The target is a cupin domain-containing protein.

Target sequence: MGYRIVDPDDVEVPEGRPCEYRSLTDAGDLDNMAVNLFRADPGEQVPLAYHYHETQEEAFFVLSGTLSVETPERTYEVPEGHLFTVDPESPQRAHNPEDADERVELLAVGAPPAPDDAVAYDPEDD

Starting binder sequence: GKRKLTEEQLERIAENTFQFMKVEGEENPEKMVELFFYEFAGGSYENLEEIIKRLIELVKKIKKKYEEENQ

Modelled complex:
């Protein structure tokens, strides 16, 4: 039994990622879901690459700005205050377009934990 | 709770990591293993330092084999 408050300002922002990323998963000691905070300037992408998960569902709640989500079908625009959900085996690249007027901030949730299920997506295979 | 990863899971993670390296044009296995694992494998792991070292070894092996087959 346990409870924790996580202040994102206390969470380290690692270098080398496509945008500003904070693992609230690790800071909150979560074992059964991933919860991560992303802040992407215009032109930045959220994931390391265009990809899908074999088993994990993902959800992105947009805290500010507008999130663009590239998929094989189309690009979705997700406004502030809205939730975007991703089924397993659904390729996506969430990003902030280079011509955007502002930074996008989002909370990303993923479950169940699946350390071996992220697969790079090659658009030429579809 | 602290998780363990099987050798089979480590091999899958390493293969997936290498595919990300190819798509993104990253040449450094150490860098990509760290970025990939911490993005996609949240939670607590038993012997984390050993897991990271093993993943780096596996990705380097995969990369070398790929380079030999594509030269």
């Amino acid at each position: 039994m346990g409870y924790r408050i996580v202040d994102p300002d206390d969470v380290e922002v690692p270098e080398g990622r496509p945008c500003e990323y904070r693992s609230l998963t690790d800071a909150g000691d979560l074992d059964n879901m991933a919860v991560n905070l992303f802040r992407a300037d215009p032109g930045e992408q959220v994931p390391l690459a265009y990809h899908y998960h074999e088993t994990q569902e993902e959800a992105f709640f947009v805290l500010s700005g507008t999130l663009s989500v590239e998929t094989p079908e189309r690009t979705y625009e997700v406004p502030e205050g809205h939730l975007f959900t991703v089924d397993p085996e659904s390729p996506q690249r969430a990003h902030n377009p280079e011509d955007a007027d502002e930074r996008v901030e989002l909370l990303a949730v993923g479950a169940p934990p699946a350390p071996d299920d992220a697969v790079a997506y090659d658009p030429e295979d579809d | 709770g602290k998780r363990k990863l099987t050798e089979e899971q480590l091999e899958r993670i390493a293969e997936n990591t290498f595919q990300f390296m190819k798509v993104e044009g990253e040449e450094n296995p150490e860098k990509m293993v760290e970025l990939f694992f911490y993005e996609f494998a949240g939670g607590s792991y038993e012997n984390l330092e050993e897991i990271i070292k093993r993943l780096i070894e596996l990705v380097k092996k995969i990369k070398k084999k790929y380079e030999e087959e594509n030269q």

All structures and effects on binding described here were computed, not measured.

## Variant 1

The binder swaps were F20→I + L35→Y. In helix 1, F20 had lain against target L48, A49, H51, V119 and A120; in helix 2, L35 had touched target G16, R17 and L48. The pair was predicted to diminish binding. No reliable pose emerged, perhaps because isoleucine covered less surface or tyrosine needed more room.

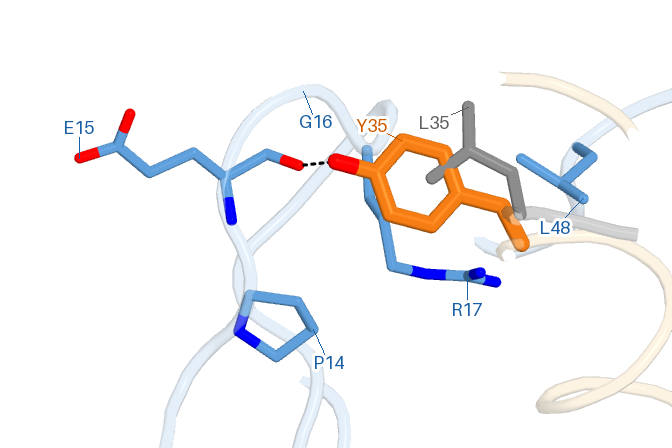
Binder L35→Y near target G16, R17 and L48, with the old side chain gray, the new orange and target residues blue. These views use one predicted model apiece and draw its polar contacts as dashes; the text follows the consensus of the predictions, so the two can differ.

## Variant 2

R3→F + M32→W replaced a loop arginine that touched target P113 and hydrogen-bonded to the D31 backbone, and a methionine that grazed target L48. This was predicted to destabilize the complex. The binder's placement became uncertain, though phenylalanine could not have supplied arginine's hydrogen bond.

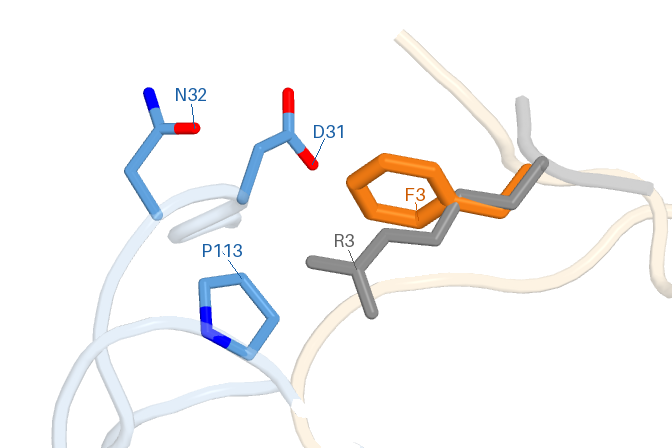
Binder R3→F near target D31, N32 and P113.

## Variant 3

Q19→I + V23→I altered helix 1, where both residues brushed target A120 and V23 also brushed A49. Binding was predicted to diminish. No dependable pose resulted, which such marginal contacts did not explain.

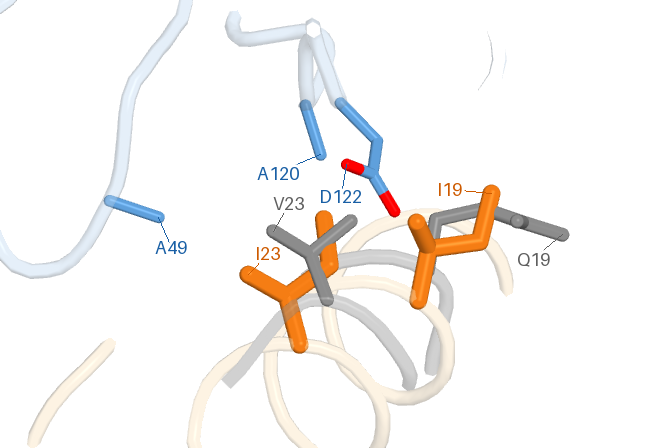
Binder Q19→I + V23→I near target A49, A120 and D122.

## Variant 4

V23→L + E39→F changed the same valine and a helix 2 glutamate, which formed a salt bridge with target R17 and touched L48. The swaps were predicted to destabilize the complex. The pose was unresolved; losing the charge opposite R17 was a plausible cause.

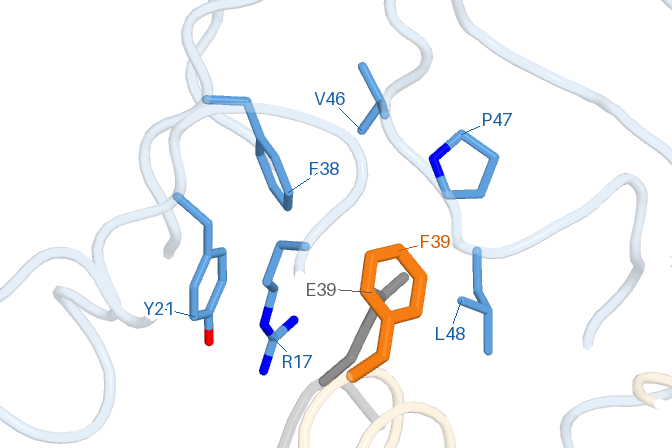
Binder E39→F near target R17, Y21 and L48.

## Variant 5

In L35→I + Y38→F, both old residues had hydrogen-bonded through their backbones, L35 to target R17 and Y38 to target Y21. The variant was predicted to diminish binding and gave no trustworthy pose. Neither swap removed backbone atoms, so altered side-chain fit may have been responsible.

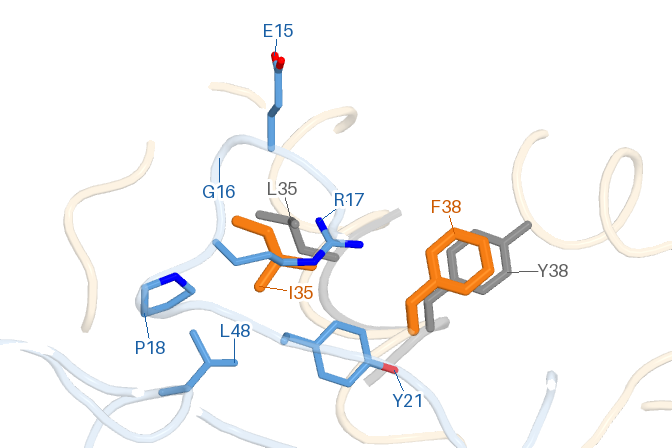
Binder L35→I + Y38→F near target G16, R17, Y21 and L48.

## Variant 6

N16→V + F20→V replaced the broadly packed phenylalanine and an asparagine that hydrogen-bonded to the target backbone at D116 and A118. Together they were predicted to destabilize the complex severely. No pose could be assigned; valine probably lacked both the amide's bonding and the ring's reach. The starting design remained the incumbent.

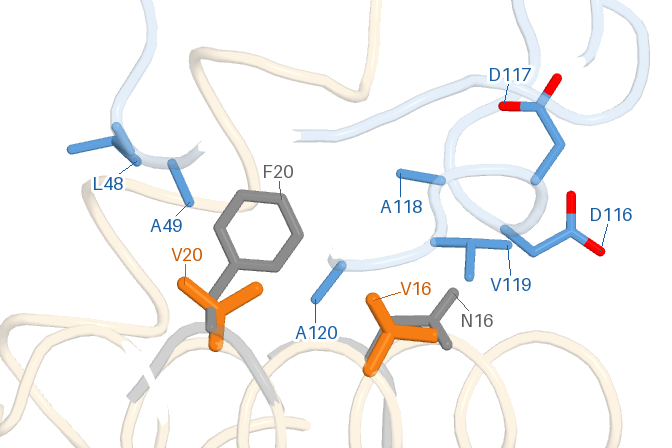
Binder N16→V + F20→V near target L48, A49, D116 and A118.

## Variant 7

Next came R12→K + A41→T. R12, in helix 1, had formed a salt bridge with target D116, while A41, in helix 2, had rested on target P115. The pair was predicted to boost binding and became the incumbent.

K12 still touched D116 but bridged to target E54. T41 kept the P115 packing and hydrogen-bonded to its backbone. Elsewhere, binder F40 gained target L48, and binder R3 lost target P113. Threonine's hydroxyl may have helped, though the swaps were not separated.

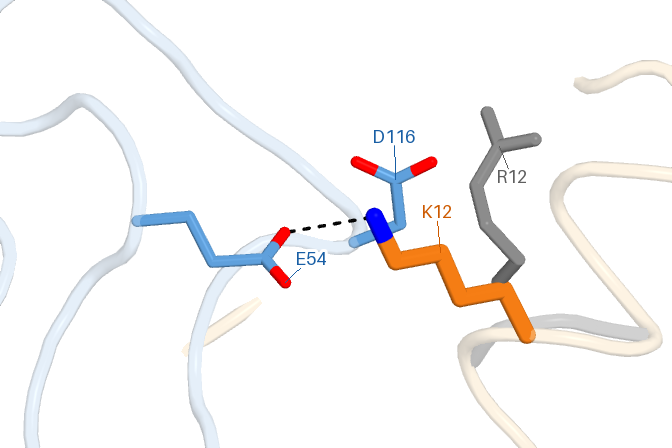
Binder R12→K near target E54 and D116.

## Variant 8

K12→Q + L35→I changed the lysine paired with target E54 and the leucine against target G16 and L48. Binding was predicted to diminish sharply from the incumbent's level. The pose was indeterminate. Neutral glutamine could not form the salt bridge, and isoleucine's branching near the backbone may have fitted poorly.

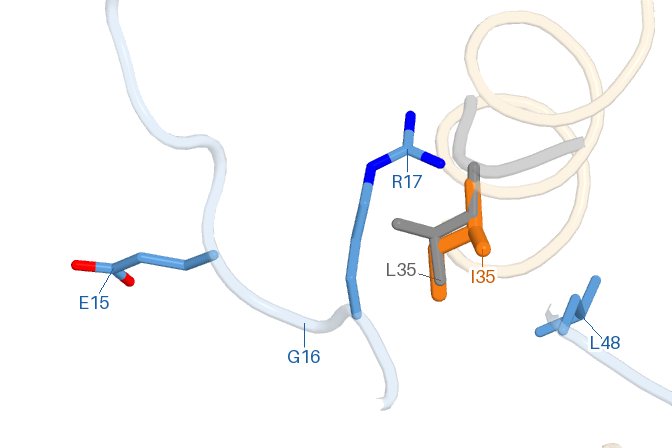
Binder L35→I near target G16, R17 and L48.

## Variant 9

F36→Y + F40→Y added hydroxyls to helix 2 rings. Both had packed against target A118, and F40 also against L48, H51 and H53. The swaps were predicted to stabilize the complex, making this the incumbent.

The tyrosines kept that packing and hydrogen-bonded to the target backbone, Y36 at A118 and Y40 at L48. Binder V23 gained target D122, while binder E39 lost its hydrogen bond and packing with L48. The hydroxyls likely satisfied backbone groups already within the rings' reach.

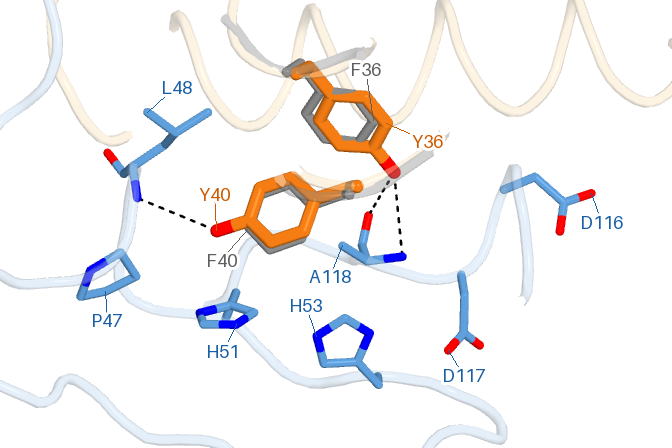
Binder F36→Y + F40→Y near target L48, H51, H53 and A118.

## Variant 10

Q9→H + I13→L involved helix 1 residues facing target P115 and D116, Q9 only glancingly and I13 closely. A steep loss of binding was predicted. Yet H9 packed against P115 and hydrogen-bonded to D116, and L13 retained isoleucine's partners, so the contacts left the result unexplained.

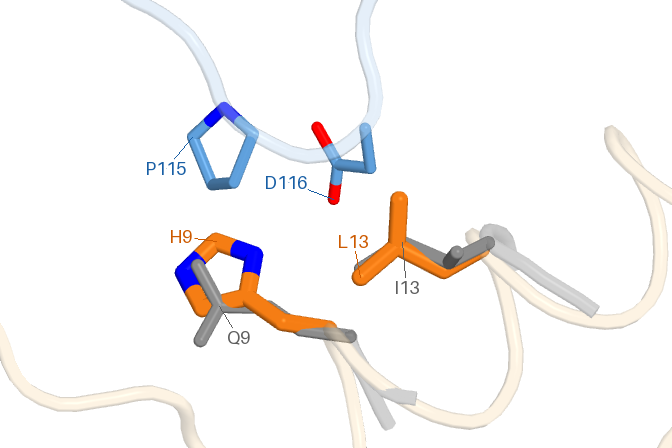
Binder Q9→H + I13→L near target P115 and D116.

## Variant 11

K12→M + L35→F replaced the lysine bridging to target E54 and the leucine beside target G16, R17 and L48. This was predicted to destabilize the complex greatly, leaving no credible pose. Methionine offered length without charge, and phenylalanine may have crowded the target loop.

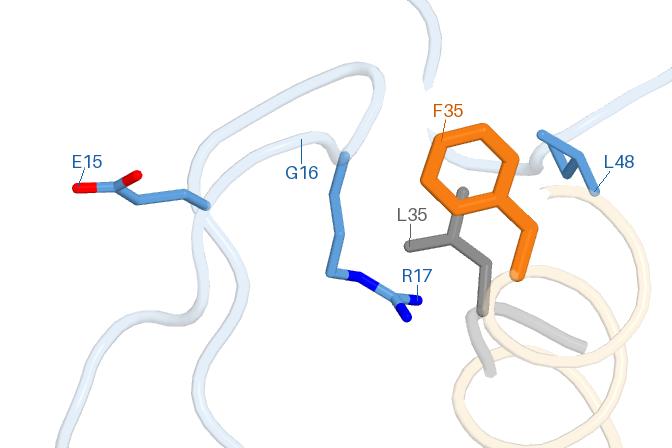
Binder L35→F near target G16, R17 and L48.

## Variant 12

K12→Y + E39→W put aromatic rings in place of the salt-bridge partners of target E54 and R17, respectively. The variant was predicted to diminish binding markedly. Its placement was unreliable, plausibly because bulk could not substitute for complementary charge.

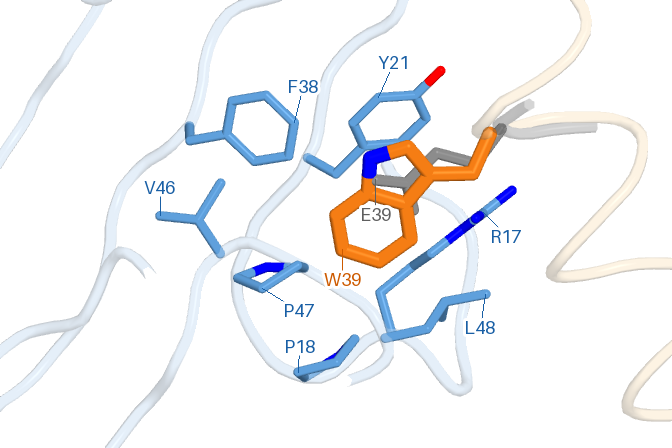
Binder E39→W near target R17, Y21 and L48.

## Variant 13

L10→I + L35→A changed a helix 1 residue without lasting target contact and the leucine beside target G16, R17 and L48. The combination was predicted to boost binding and was carried forward as the incumbent.

I10 likewise made no lasting contact. A35 touched R17 and L48 but lost G16 and the backbone hydrogen bond to R17. Binder K31 gained target G16, binder E39 gained target Y21 and L48, and binder Y40 lost target H51. A smaller side chain may have let helix 2 settle better, although I10 could have contributed indirectly.

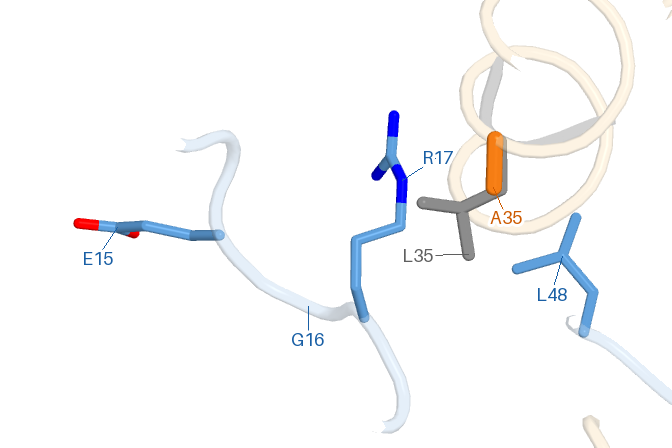
Binder L35→A near target G16, R17 and L48.

## Variant 14

N16→R + E24→N altered the asparagine bonded to the target's D116 and A118 backbone, and a glutamate that hydrogen-bonded to target Q45 and touched L48 and A49. These swaps were predicted to destabilize the complex substantially.

Binder R16 bridged to target E54, touched V119 and kept the D116 bond, but lost A118. Binder N24 retained only a hydrogen bond to the L48 backbone. Amid other contact shifts, the new salt bridge apparently failed to offset these losses.

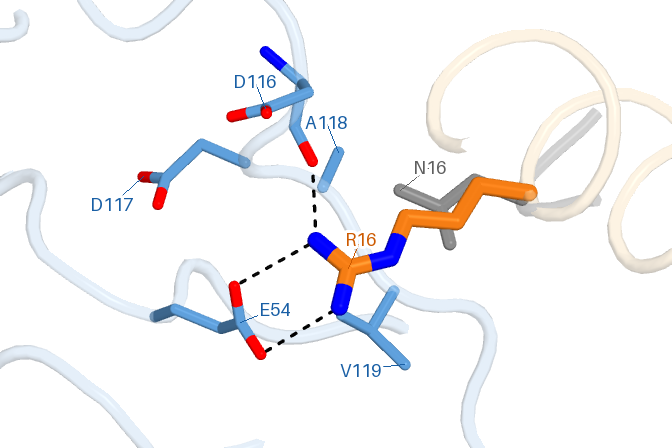
Binder N16→R near target E54, D116, A118 and V119.

## Variant 15

In E34→K + A35→I, the glutamate had formed a salt bridge with target R17, and the alanine had touched R17 and L48. Binding was predicted to diminish greatly.

K34 had no stable target contact, and I35 touched only L48. Binder K31 lost target G16, among other shifts. Charge repulsion from R17 and renewed bulk at binder position 35 were both plausible causes.

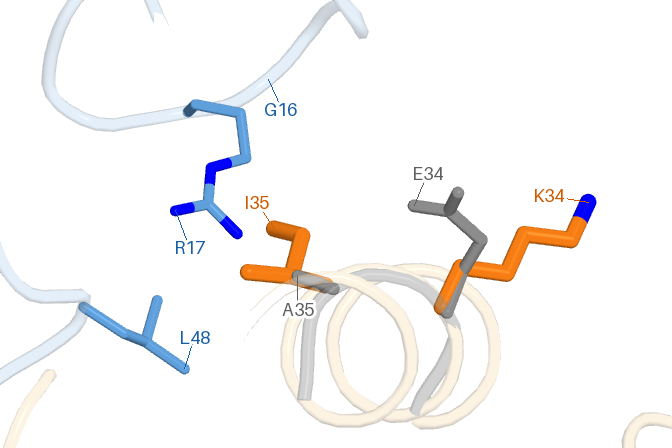
Binder E34→K + A35→I near target G16, R17 and L48.

## Variant 16

K12→R + Y40→F restored starting residues in place of the lysine paired with target E54 and the tyrosine bonded to the target's L48 backbone. The pair was predicted to destabilize the complex strongly.

R12 kept lysine's contacts, including the E54 bridge. F40 regained target H51 but lost the hydrogen bond, while binder K31, A35 and E39 lost target G16, R17 and Y21, respectively. This pointed toward the missing hydroxyl, without excluding an effect of arginine.

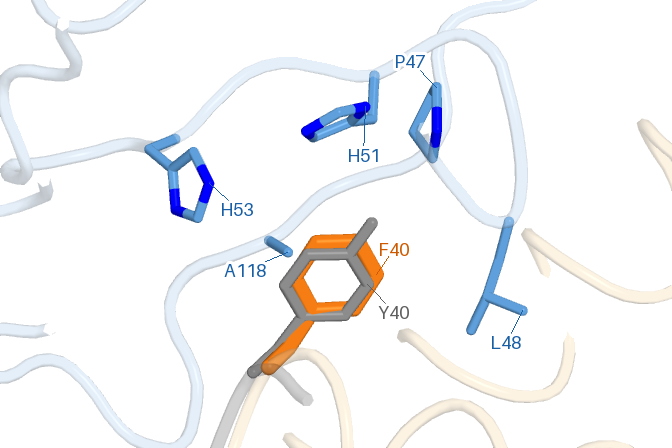
Binder Y40→F near target L48, H51, H53 and A118.

## Final design

Variant 13 was the best overall, carrying L10→I + R12→K + L35→A + F36→Y + F40→Y + A41→T. It had a confidently modelled interface and was predicted to bind far better than the start.

Final binder sequence: GKRKLTEEQIEKIAENTFQFMKVEGEENPEKMVEAYFYEYTGGSYENLEEIIKRLIELVKKIKKKYEEENQ

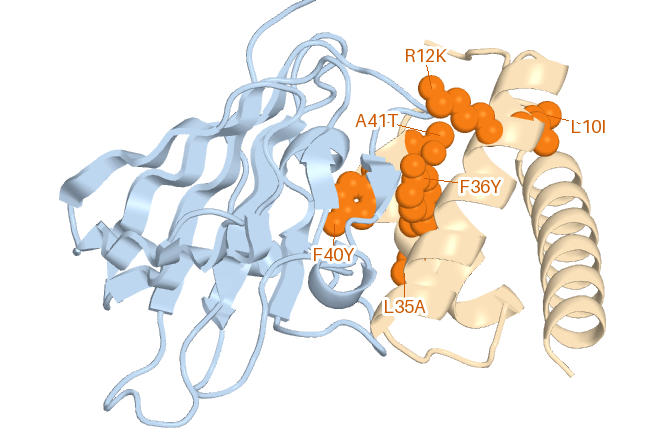
The final complex, with the target pale blue, the binder pale orange and side chains differing from the start as orange spheres.

## What the target wanted

The predictions favored hydrogen bonds to the target backbone, supplied by binder N16 (to D116 and A118), Y36 (to A118), Y40 (to L48) and T41 (to P115). Packing came chiefly from binder F20, across target L48, A49, H51 and A118–A120, with binder L5 and I13 against P115.

They also favored complementary charges: binder K12 opposite target E54, and binder E34 and E39 opposite target R17. Binder E24 offered a hydrogen bond to target Q45, and small alanine suited binder position 35.

Swaps were always paired, so individual preferences remained inferences. In the binder, the predictions argued against removing or reversing those charges, shrinking F20, replacing N16, dropping the Y40 hydroxyl, or placing isoleucine or an aromatic ring at position 35.